The target is a dynein light chain from Heterotrichida. The site lies near its N-terminus, where a short strand runs beside a helix rich in glutamine.

The target sequence is: MSGVKLLVVDMEEQVQQYAIQSVTNAFESNRSERDIAANIKRDFDQKYDKVWNVVVGRDFGSHVVYQTKQYIFLSYNENTYILIWKSN

The starting binder is a nanobody with this sequence: QVQLVESGGGSVQPGGSLRLSCVVSGYTVSDASNGWFRQVPGKGLEWVSGISSGGGRKYYADSVKGRFTISQDNAKNTVYLQMNSLKPEDTAMYYCAAYGVGIGRILSRIYWGKGTQVTVSS

Predicted complex (target, then binder):
């Protein structure tokens, strides 16, 4: 079963569902955090209008400017964190 | 404690129909977004359908539009997926999920059922 948790959400429900799919598949098919982030970014840039940003890591702080409804913060297996956003 | 239990899977021939049920507990079904995902062993997770908190909006993946219908019954605290015109490519483990941000309530994690198998073959 997918180990995704939604931590902070400012995103439409359909897009949240896509994020769950994209994050789960990226972690199941990729080996490095860089490759995971690239895969998620590619998925979002292809599915929705460009340009999306993705950070994947075990421990980071963040402060970003984002378009309303284009921001989601997730964890995978409670030890790896993913930030997805679209800047203004 | 939040719990989701799927049922209604089984084997069916192409063109057949099945109705999946997801009985939820630990929250009221209309207070969260609920959805169906599926996975074929060795392949990625695929989102199938979703229904918004409050039940007003329903969403479908392009691969199932016109064949599948999501609904919910608030009295039974249950989400349904009616699957018609089934194809061999619909064969998968189907999972019910609950998630989303509701007014005054936030499900901060995704809750998953254990899945129910759907097999479409002649």
């Amino acid at each position: 079963m997918s180990g995704v948790k939604l931590l902070v959400v400012d995103m439409e429900e359909q897009v949240q569902q896509y994020a769950i799919q994209s994050v789960t598949n990226a972690f199941e098919s990729n080996r490095s955090e860089r490759d995971i982030a690239a895969n998620i970014k590619r998925d979002f840039d292809q599915k929705y209008d460009k340009v999306w940003n993705v950070v994947v890591g075990r421990d980071f702080g963040s402060h970003v400017v984002y378009q309303t409804k284009q921001y989601i913060f997730l964890s995978y297996n409670e030890n790896t964190y993913i930030l997805i956003w679209k800047s203004n | 404690q939040v719990q989701l239990v799927e049922s209604g899977g089984g084997s069916v021939q192409p063109g057949g129909s099945l109705r999946l049920s997801c009985v939820v507990s630990g929250y009221t079904v209309s207070d969260a977004s609920n959805g169906w995902f599926r996975q074929v062993p060795g392949k990625g997770l695929e989102w199938v359908s979703g229904i918004s908190s409050g039940g007003g909006r329903k969403y479908y993946a392009d691969s199932v539009k016109g064949r599948f219908t999501i609904s919910q019954d608030n009295a039974k605290n249950t989400v349904y997926l009616q699957m018609n015109s089934l194809k061999p490519e619909d064969t998968a483990m189907y999972y019910c999920a609950a998630y989303g941000v509701g007014i005054g309530r936030i499900l901060s994690r995704i809750y998953w059922g254990k899945g129910t198998q759907v097999t479409v073959s002649s």

Every structure and every verdict on binding here comes from computation rather than measurement. Residues are numbered sequentially along each chain, not by an antibody scheme. Each step edits the best design so far, called the template, and only improvements are carried forward.

At the outset, the binder's framework residues Phe37, Leu45 and Trp47 lie against the target helix. Its CDR3 reaches both helix and strand, while CDR1 and CDR2 meet target Glu13 and Gln14 at the start of the helix.

Does p.Gly50Ser disrupt the binder's association with the target? No, predicted association is essentially unaffected. The CDR2 glycine only grazes target Gln17, whereas serine forms a hydrogen bond to it, and binder Leu45 picks up contact with target Met1. A new hydrogen bond may do little more than replace one to water. The template keeps glycine.

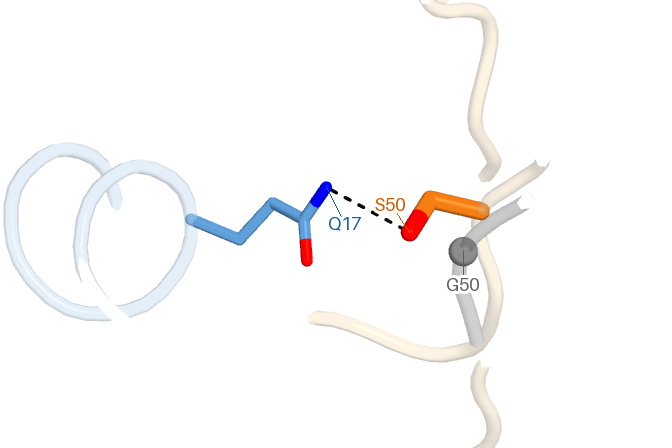
The p.Gly50Ser edit beside target Gln17, with the old residue in gray, the new in orange and the target's in blue. Dashes in these pictures mark polar contacts in a single prediction; the text goes by what most predictions agree on, which may be fewer bonds.

Is p.Ile106Gly expected to increase affinity for the target? Yes, an increase is expected. The CDR3 isoleucine has no consistent target contact, and glycine just brushes target Leu6 and Leu7. So light a touch hardly explains the gain, though glycine's flexibility may help the loop settle beside the strand. The edit enters the template.

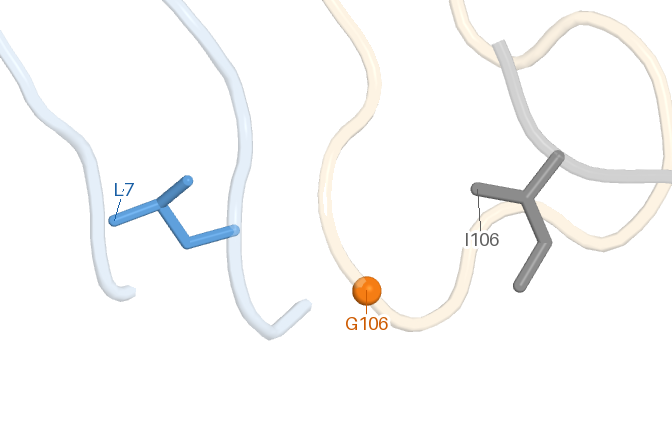
The p.Ile106Gly edit near target Leu7, with the old binder laid onto the new pose.

Which way does predicted affinity move with p.Tyr59Arg? Sharply downward. The CDR2 tyrosine rests against target Gln14, but with arginine the binder has no reliable placement. A flexible, charged chain seems a poor substitute for a flat ring here, and tyrosine stays.

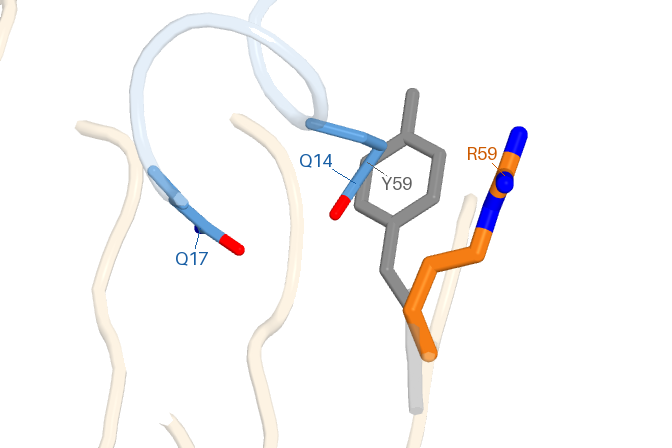
The p.Tyr59Arg edit with target Gln14 and Gln17.

Would p.Leu107Trp make the binder better? Probably not; its modelled binding looks unchanged. In CDR3, leucine skims target Leu6 and Leu7, while the larger tryptophan makes fuller contact with Leu7. The added bulk brings no evident benefit, so leucine remains.

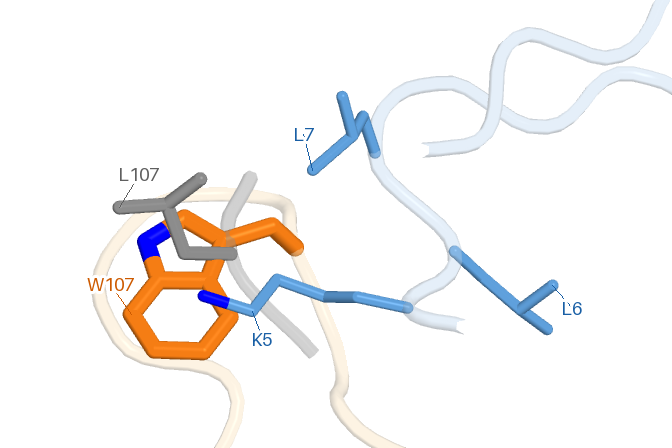
The p.Leu107Trp edit with target Lys5, Leu6 and Leu7.

Does p.Gly50Glu give the target a stronger partner than the template? No, a far weaker one is predicted. Glycine sits just within reach of target Gln17, and glutamate leaves the complex without a dependable pose. A space that accepts serine may be unable to bury a longer, charged side chain. The edit is dropped.

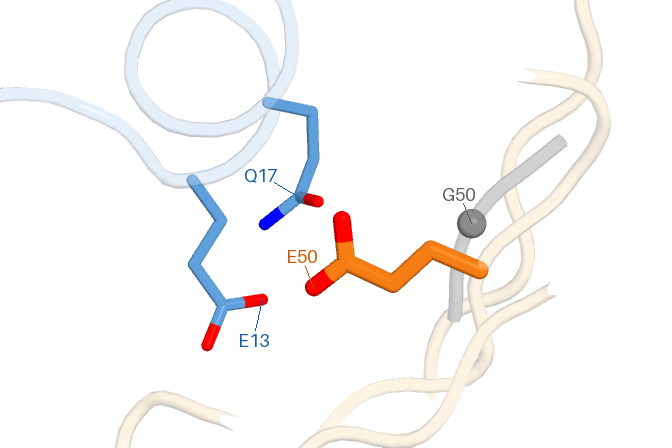
The p.Gly50Glu edit with target Glu13 and Gln17.

Does p.Ser33Tyr/p.Tyr99Asp disrupt association? Yes, predicted association is severely disrupted. In the template, Ser33 of CDR1 hydrogen-bonds to target Glu13. Tyr99 of CDR3 lies against target Leu6, Gln16, Gln17 and Ile20, with hydrogen bonds to Gln17 and the Glu13 backbone. The variant cannot be placed with confidence. Crowding at position 33 and charge beside hydrophobic residues at position 99 are both plausible causes, which this step cannot separate. Neither edit is kept.

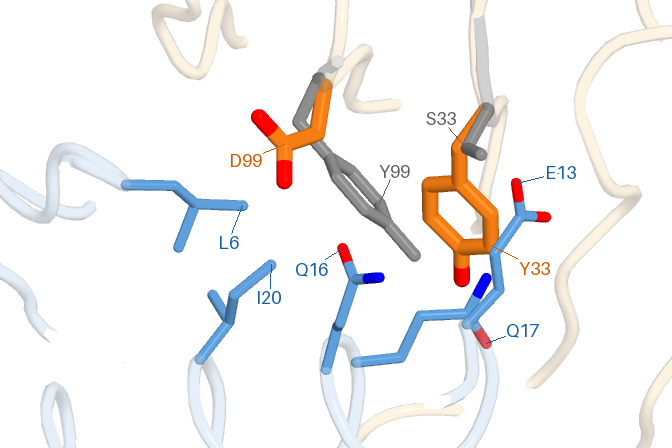
The p.Ser33Tyr/p.Tyr99Asp variant laid onto the earlier pose, with target Leu6, Glu13, Gln16, Gln17 and Ile20.

Is p.Ile110Val expected to raise affinity? Yes, a rise is expected. At this CDR3 position, valine preserves isoleucine's contacts with target Val4 and Ile20 and adds a backbone-to-backbone hydrogen bond with Val4, although binder Trp112 stops packing against target Ser2. Being one carbon smaller may let valine bring the backbones closer while remaining hydrophobic. It joins the template.

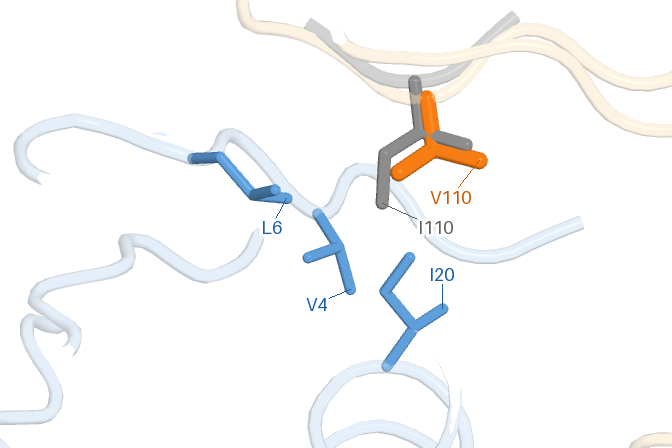
The p.Ile110Val edit with target Val4, Leu6 and Ile20.

In which direction does computed affinity move with p.Ser108Lys? Steeply downward. The backbone of this CDR3 serine pairs with that of target Leu6, and with lysine no convincing pose emerges. Lysine could make the same backbone bond in principle, so its length, or its charge near target Lys5, is the likely obstacle. Serine is retained.

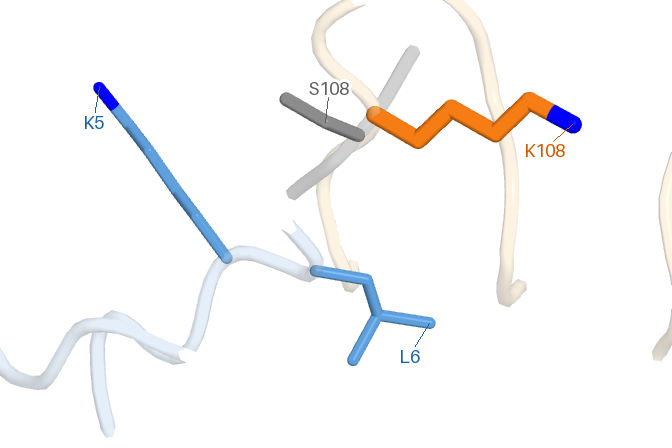
The p.Ser108Lys edit with target Lys5 and Leu6.

Would p.Tyr99Leu improve the binder? Probably, yes, and the predicted gain is large. Leucine gives up tyrosine's hydrogen bond to target Gln17 but still nestles among target Leu6, Gln16, Gln17 and Ile20. Binder Ser33 now packs against target Glu13 and shifts its hydrogen bond from there to Gln17, which also bonds to the backbone of binder Asn34. Meanwhile, binder Arg109 loses its packing against target Lys5, and binder Val110 its backbone bond to target Val4. Leucine appears to cover the hydrophobic patch while letting CDR1 satisfy the glutamine. This design becomes the template.

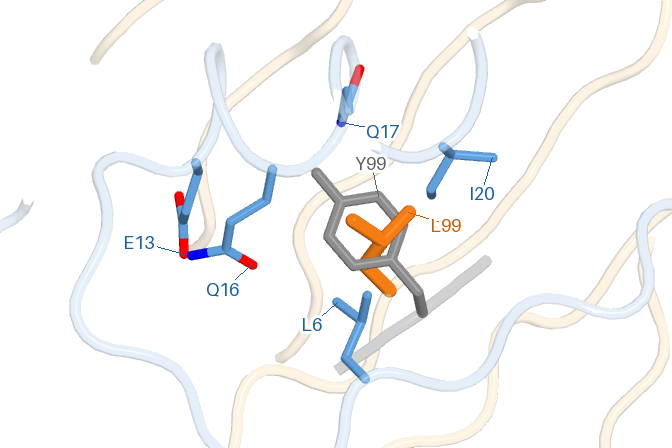
The p.Tyr99Leu edit with target Leu6, Glu13, Gln16, Gln17 and Ile20.

Does p.Ser53Arg offer the target a stronger partner? No, a roughly equivalent one is predicted. The CDR2 serine bonds to target Glu13 through both backbone and side chain, while arginine keeps only the backbone bond, despite its complementary charge. Elsewhere, binder Arg109 regains contact with target Lys5, and binder Trp112 bonds to the backbone of target Ser2. These changes may cancel out, and the template stands.

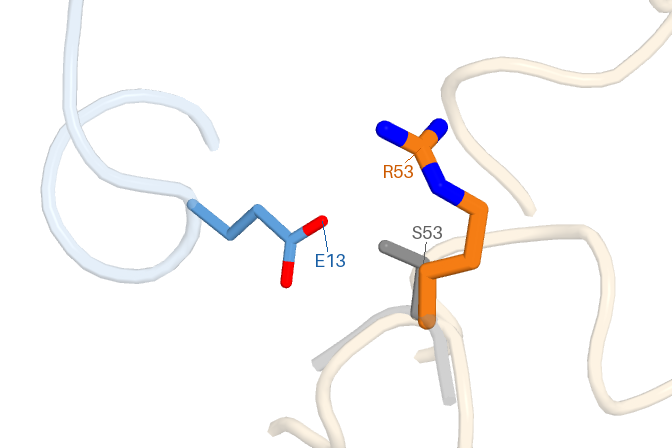
The p.Ser53Arg edit with target Glu13.

Does p.Gly104Ser disturb association? No, modelled association is about the same. Neither residue holds a steady contact with the target from this part of CDR3, which fits the lack of effect. Glycine stays.

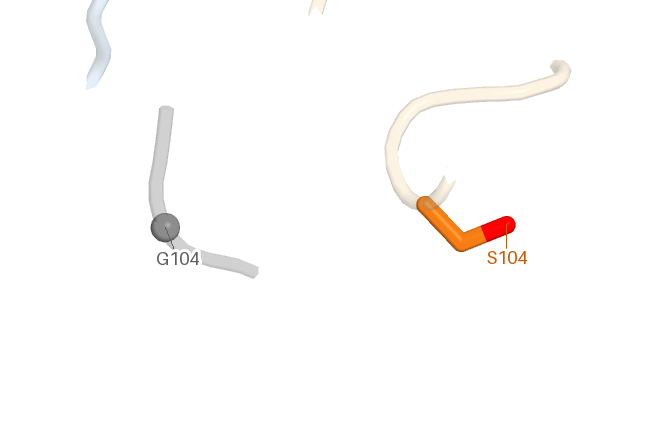
The p.Gly104Ser edit, with the old binder laid onto the new pose and no target residue near enough to draw.

Is p.Gly50Pro/p.Ser53Ala expected to increase affinity? No; a large decrease is expected. Proline presses against target Gln14 and Gln17, where glycine scarcely reaches Gln17, and alanine retains only the backbone bond to target Glu13. Binder Trp47 loses its contact with target Gln14 and its hydrogen bond to Gln17, meeting target Tyr18 and Lys47 instead. This suggests an unfavorable shift along the helix, though neither edit can be blamed alone. Both are discarded.

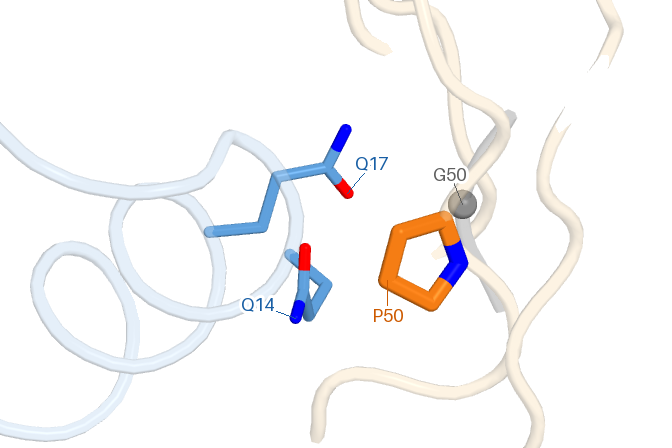
The p.Gly50Pro edit with target Gln14 and Gln17.

Where does predicted affinity go with p.Ser52Ile? Downward. Isoleucine turns this CDR2 serine's glancing contact with target Glu13 into closer packing, but binder Trp47 loses contact with target Gln14. A hydrophobic group against a charged residue is probably poor compensation, and the template keeps serine.

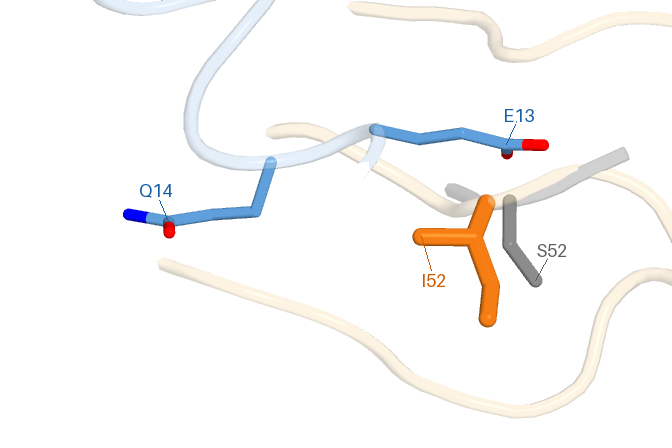
The p.Ser52Ile edit with target Glu13 and Gln14.

Would p.Val101Asn make a better binder? Probably not; it looks worse in the prediction. The CDR3 valine has no persistent target contact, and asparagine only brushes target Glu13 and Gln16. These contacts do not explain the decline, although valine may support the loop's shape. The edit is left out.

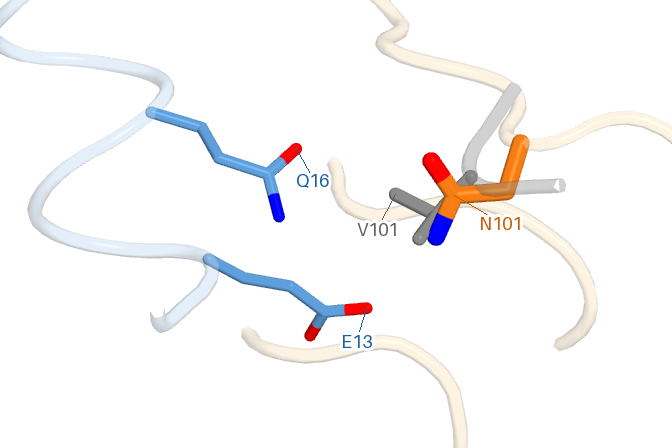
The p.Val101Asn edit with target Glu13 and Gln16.

Does p.Gly50Glu/p.Ile51Phe give the target a stronger partner? No, a much weaker one is predicted. Both original CDR2 residues lightly touch target Gln17, and the variant finds no trustworthy pose. Glutamate alone has the same effect on an earlier template, so it could account for the loss, leaving phenylalanine's effect unknown. Neither is adopted.

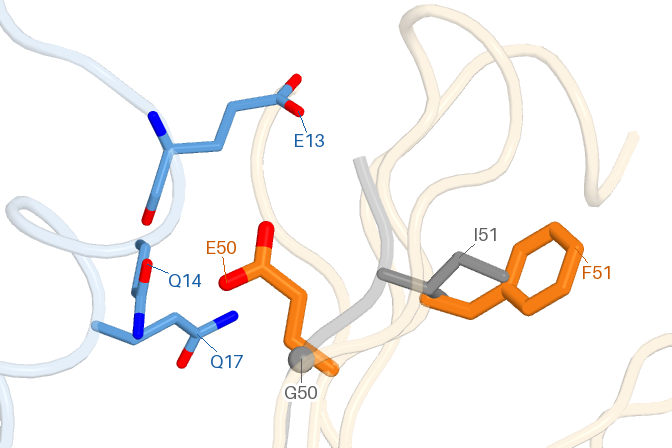
The p.Gly50Glu/p.Ile51Phe edits with target Glu13, Gln14 and Gln17.

Does p.Gly50Asp disrupt association? Yes, computed association is badly disrupted. With aspartate replacing the glycine that grazes target Gln17, the binder's placement becomes uncertain. Shortening the acid brings no rescue, which suggests that even this much bulk, or the negative charge itself, is unwelcome. Glycine remains.

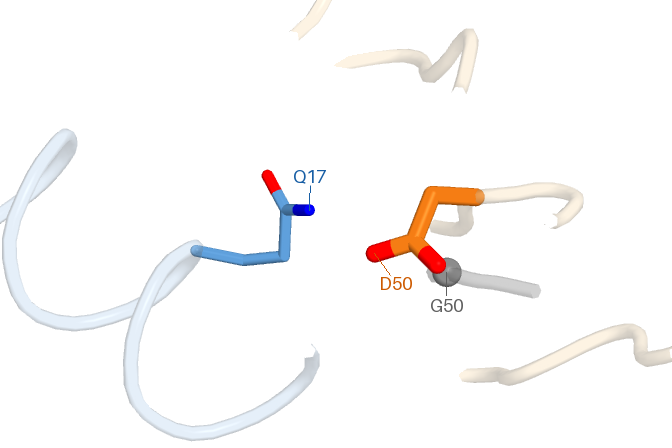
The p.Gly50Asp edit with target Gln17.

Is p.Ser33Lys expected to strengthen binding? No; a marked weakening is expected. The CDR1 serine touches target Glu13 and hydrogen-bonds to Gln17, whereas lysine lies along target Glu13 and Gln16 without that bond. Binder Ser53 loses its backbone bond to target Glu13, and binder Trp112 its packing against target Ser2. In exchange, binder Arg109 meets target Lys5, and binder Val110 recovers packing and backbone pairing with target Val4. The lost hydrogen bonds to the helix seem to matter more than these strand contacts, and serine is kept.

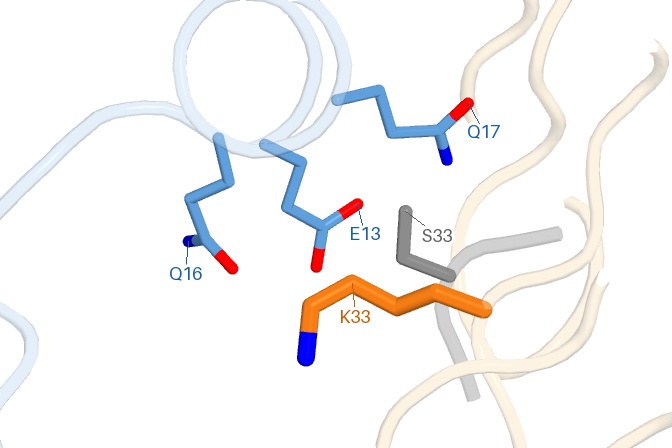
The p.Ser33Lys edit with target Glu13, Gln16 and Gln17.

Which way does modelled affinity move with p.Tyr59Gln/p.Leu99Glu? Far downward. The binder loses both the ring that rests on target Gln14 and the leucine seated among target Leu6, Gln16, Gln17 and Ile20, and no reliable pose remains. An acid on that partly hydrophobic patch is probably costly, but either edit could be responsible. The template is unchanged.

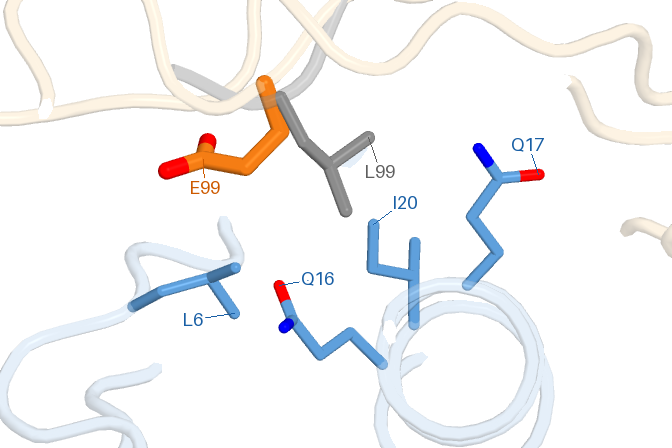
The p.Leu99Glu edit with target Leu6, Gln16, Gln17 and Ile20, the variant laid onto the earlier pose.

Would p.Ser53Arg/p.Arg109Thr make the binder better? Probably, yes; predicted binding improves. Arginine at position 53 again keeps only the backbone bond to target Glu13. In CDR3, Arg109 holds a positive charge close to target Lys5, while neutral threonine merely brushes it. Since p.Ser53Arg alone makes little difference on this same template, the gain points to p.Arg109Thr, by itself or in combination, plausibly through relief of charge repulsion. Both edits are kept.

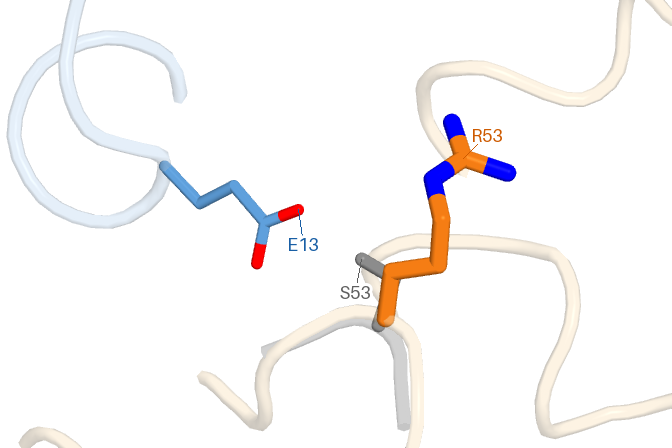
The p.Ser53Arg edit beside target Glu13.

The best design overall carries p.Ser53Arg/p.Tyr99Leu/p.Ile106Gly/p.Arg109Thr/p.Ile110Val. It is predicted to bind far better than the starting nanobody, with a confidently modelled interface.

Its sequence is: QVQLVESGGGSVQPGGSLRLSCVVSGYTVSDASNGWFRQVPGKGLEWVSGISRGGGRKYYADSVKGRFTISQDNAKNTVYLQMNSLKPEDTAMYYCAALGVGIGRGLSTVYWGKGTQVTVSS

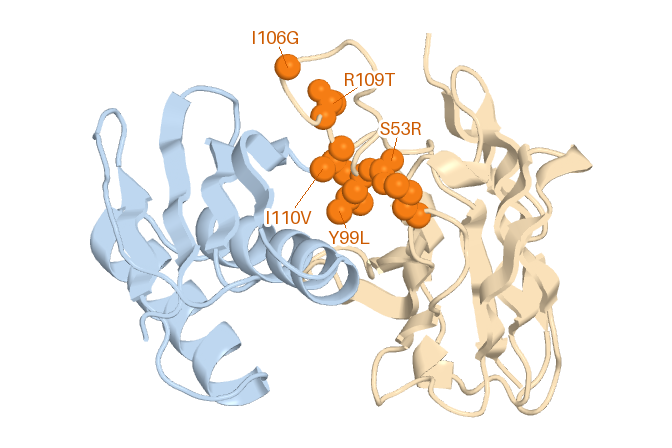
The whole final complex, with the target in pale blue, the binder in pale orange and side chains that differ from the start as orange spheres.

The predictions favor a binder that covers the target's hydrophobic Leu6 and Ile20 while supplying hydrogen bonds to its Gln17. Binder Phe37, Leu99, Val110 and Trp112 surround target Ile20, with leucine preferred to tyrosine at position 99 and valine to isoleucine at 110. Binder Ser33, Trp47 and the backbone of Asn34 bond to target Gln17, and the ring of binder Tyr59 rests on target Gln14. Binder Leu45 and Tyr95 extend the interface to target Met1.

Along the target strand, the predictions favor a CDR3 with modest side chains: glycine at 106, serine at 108 where the backbones pair, and probably a neutral residue at 109 beside target Lys5. Against the helix, they favor glycine or serine at binder position 50 and serine at 33 and 52. They argue against acids at 50, lysine at 33 or 108, arginine at 59, isoleucine at 52 and asparagine at 101. Proline at 50 and acids at 99 also look unfavorable, though that evidence comes only from paired edits.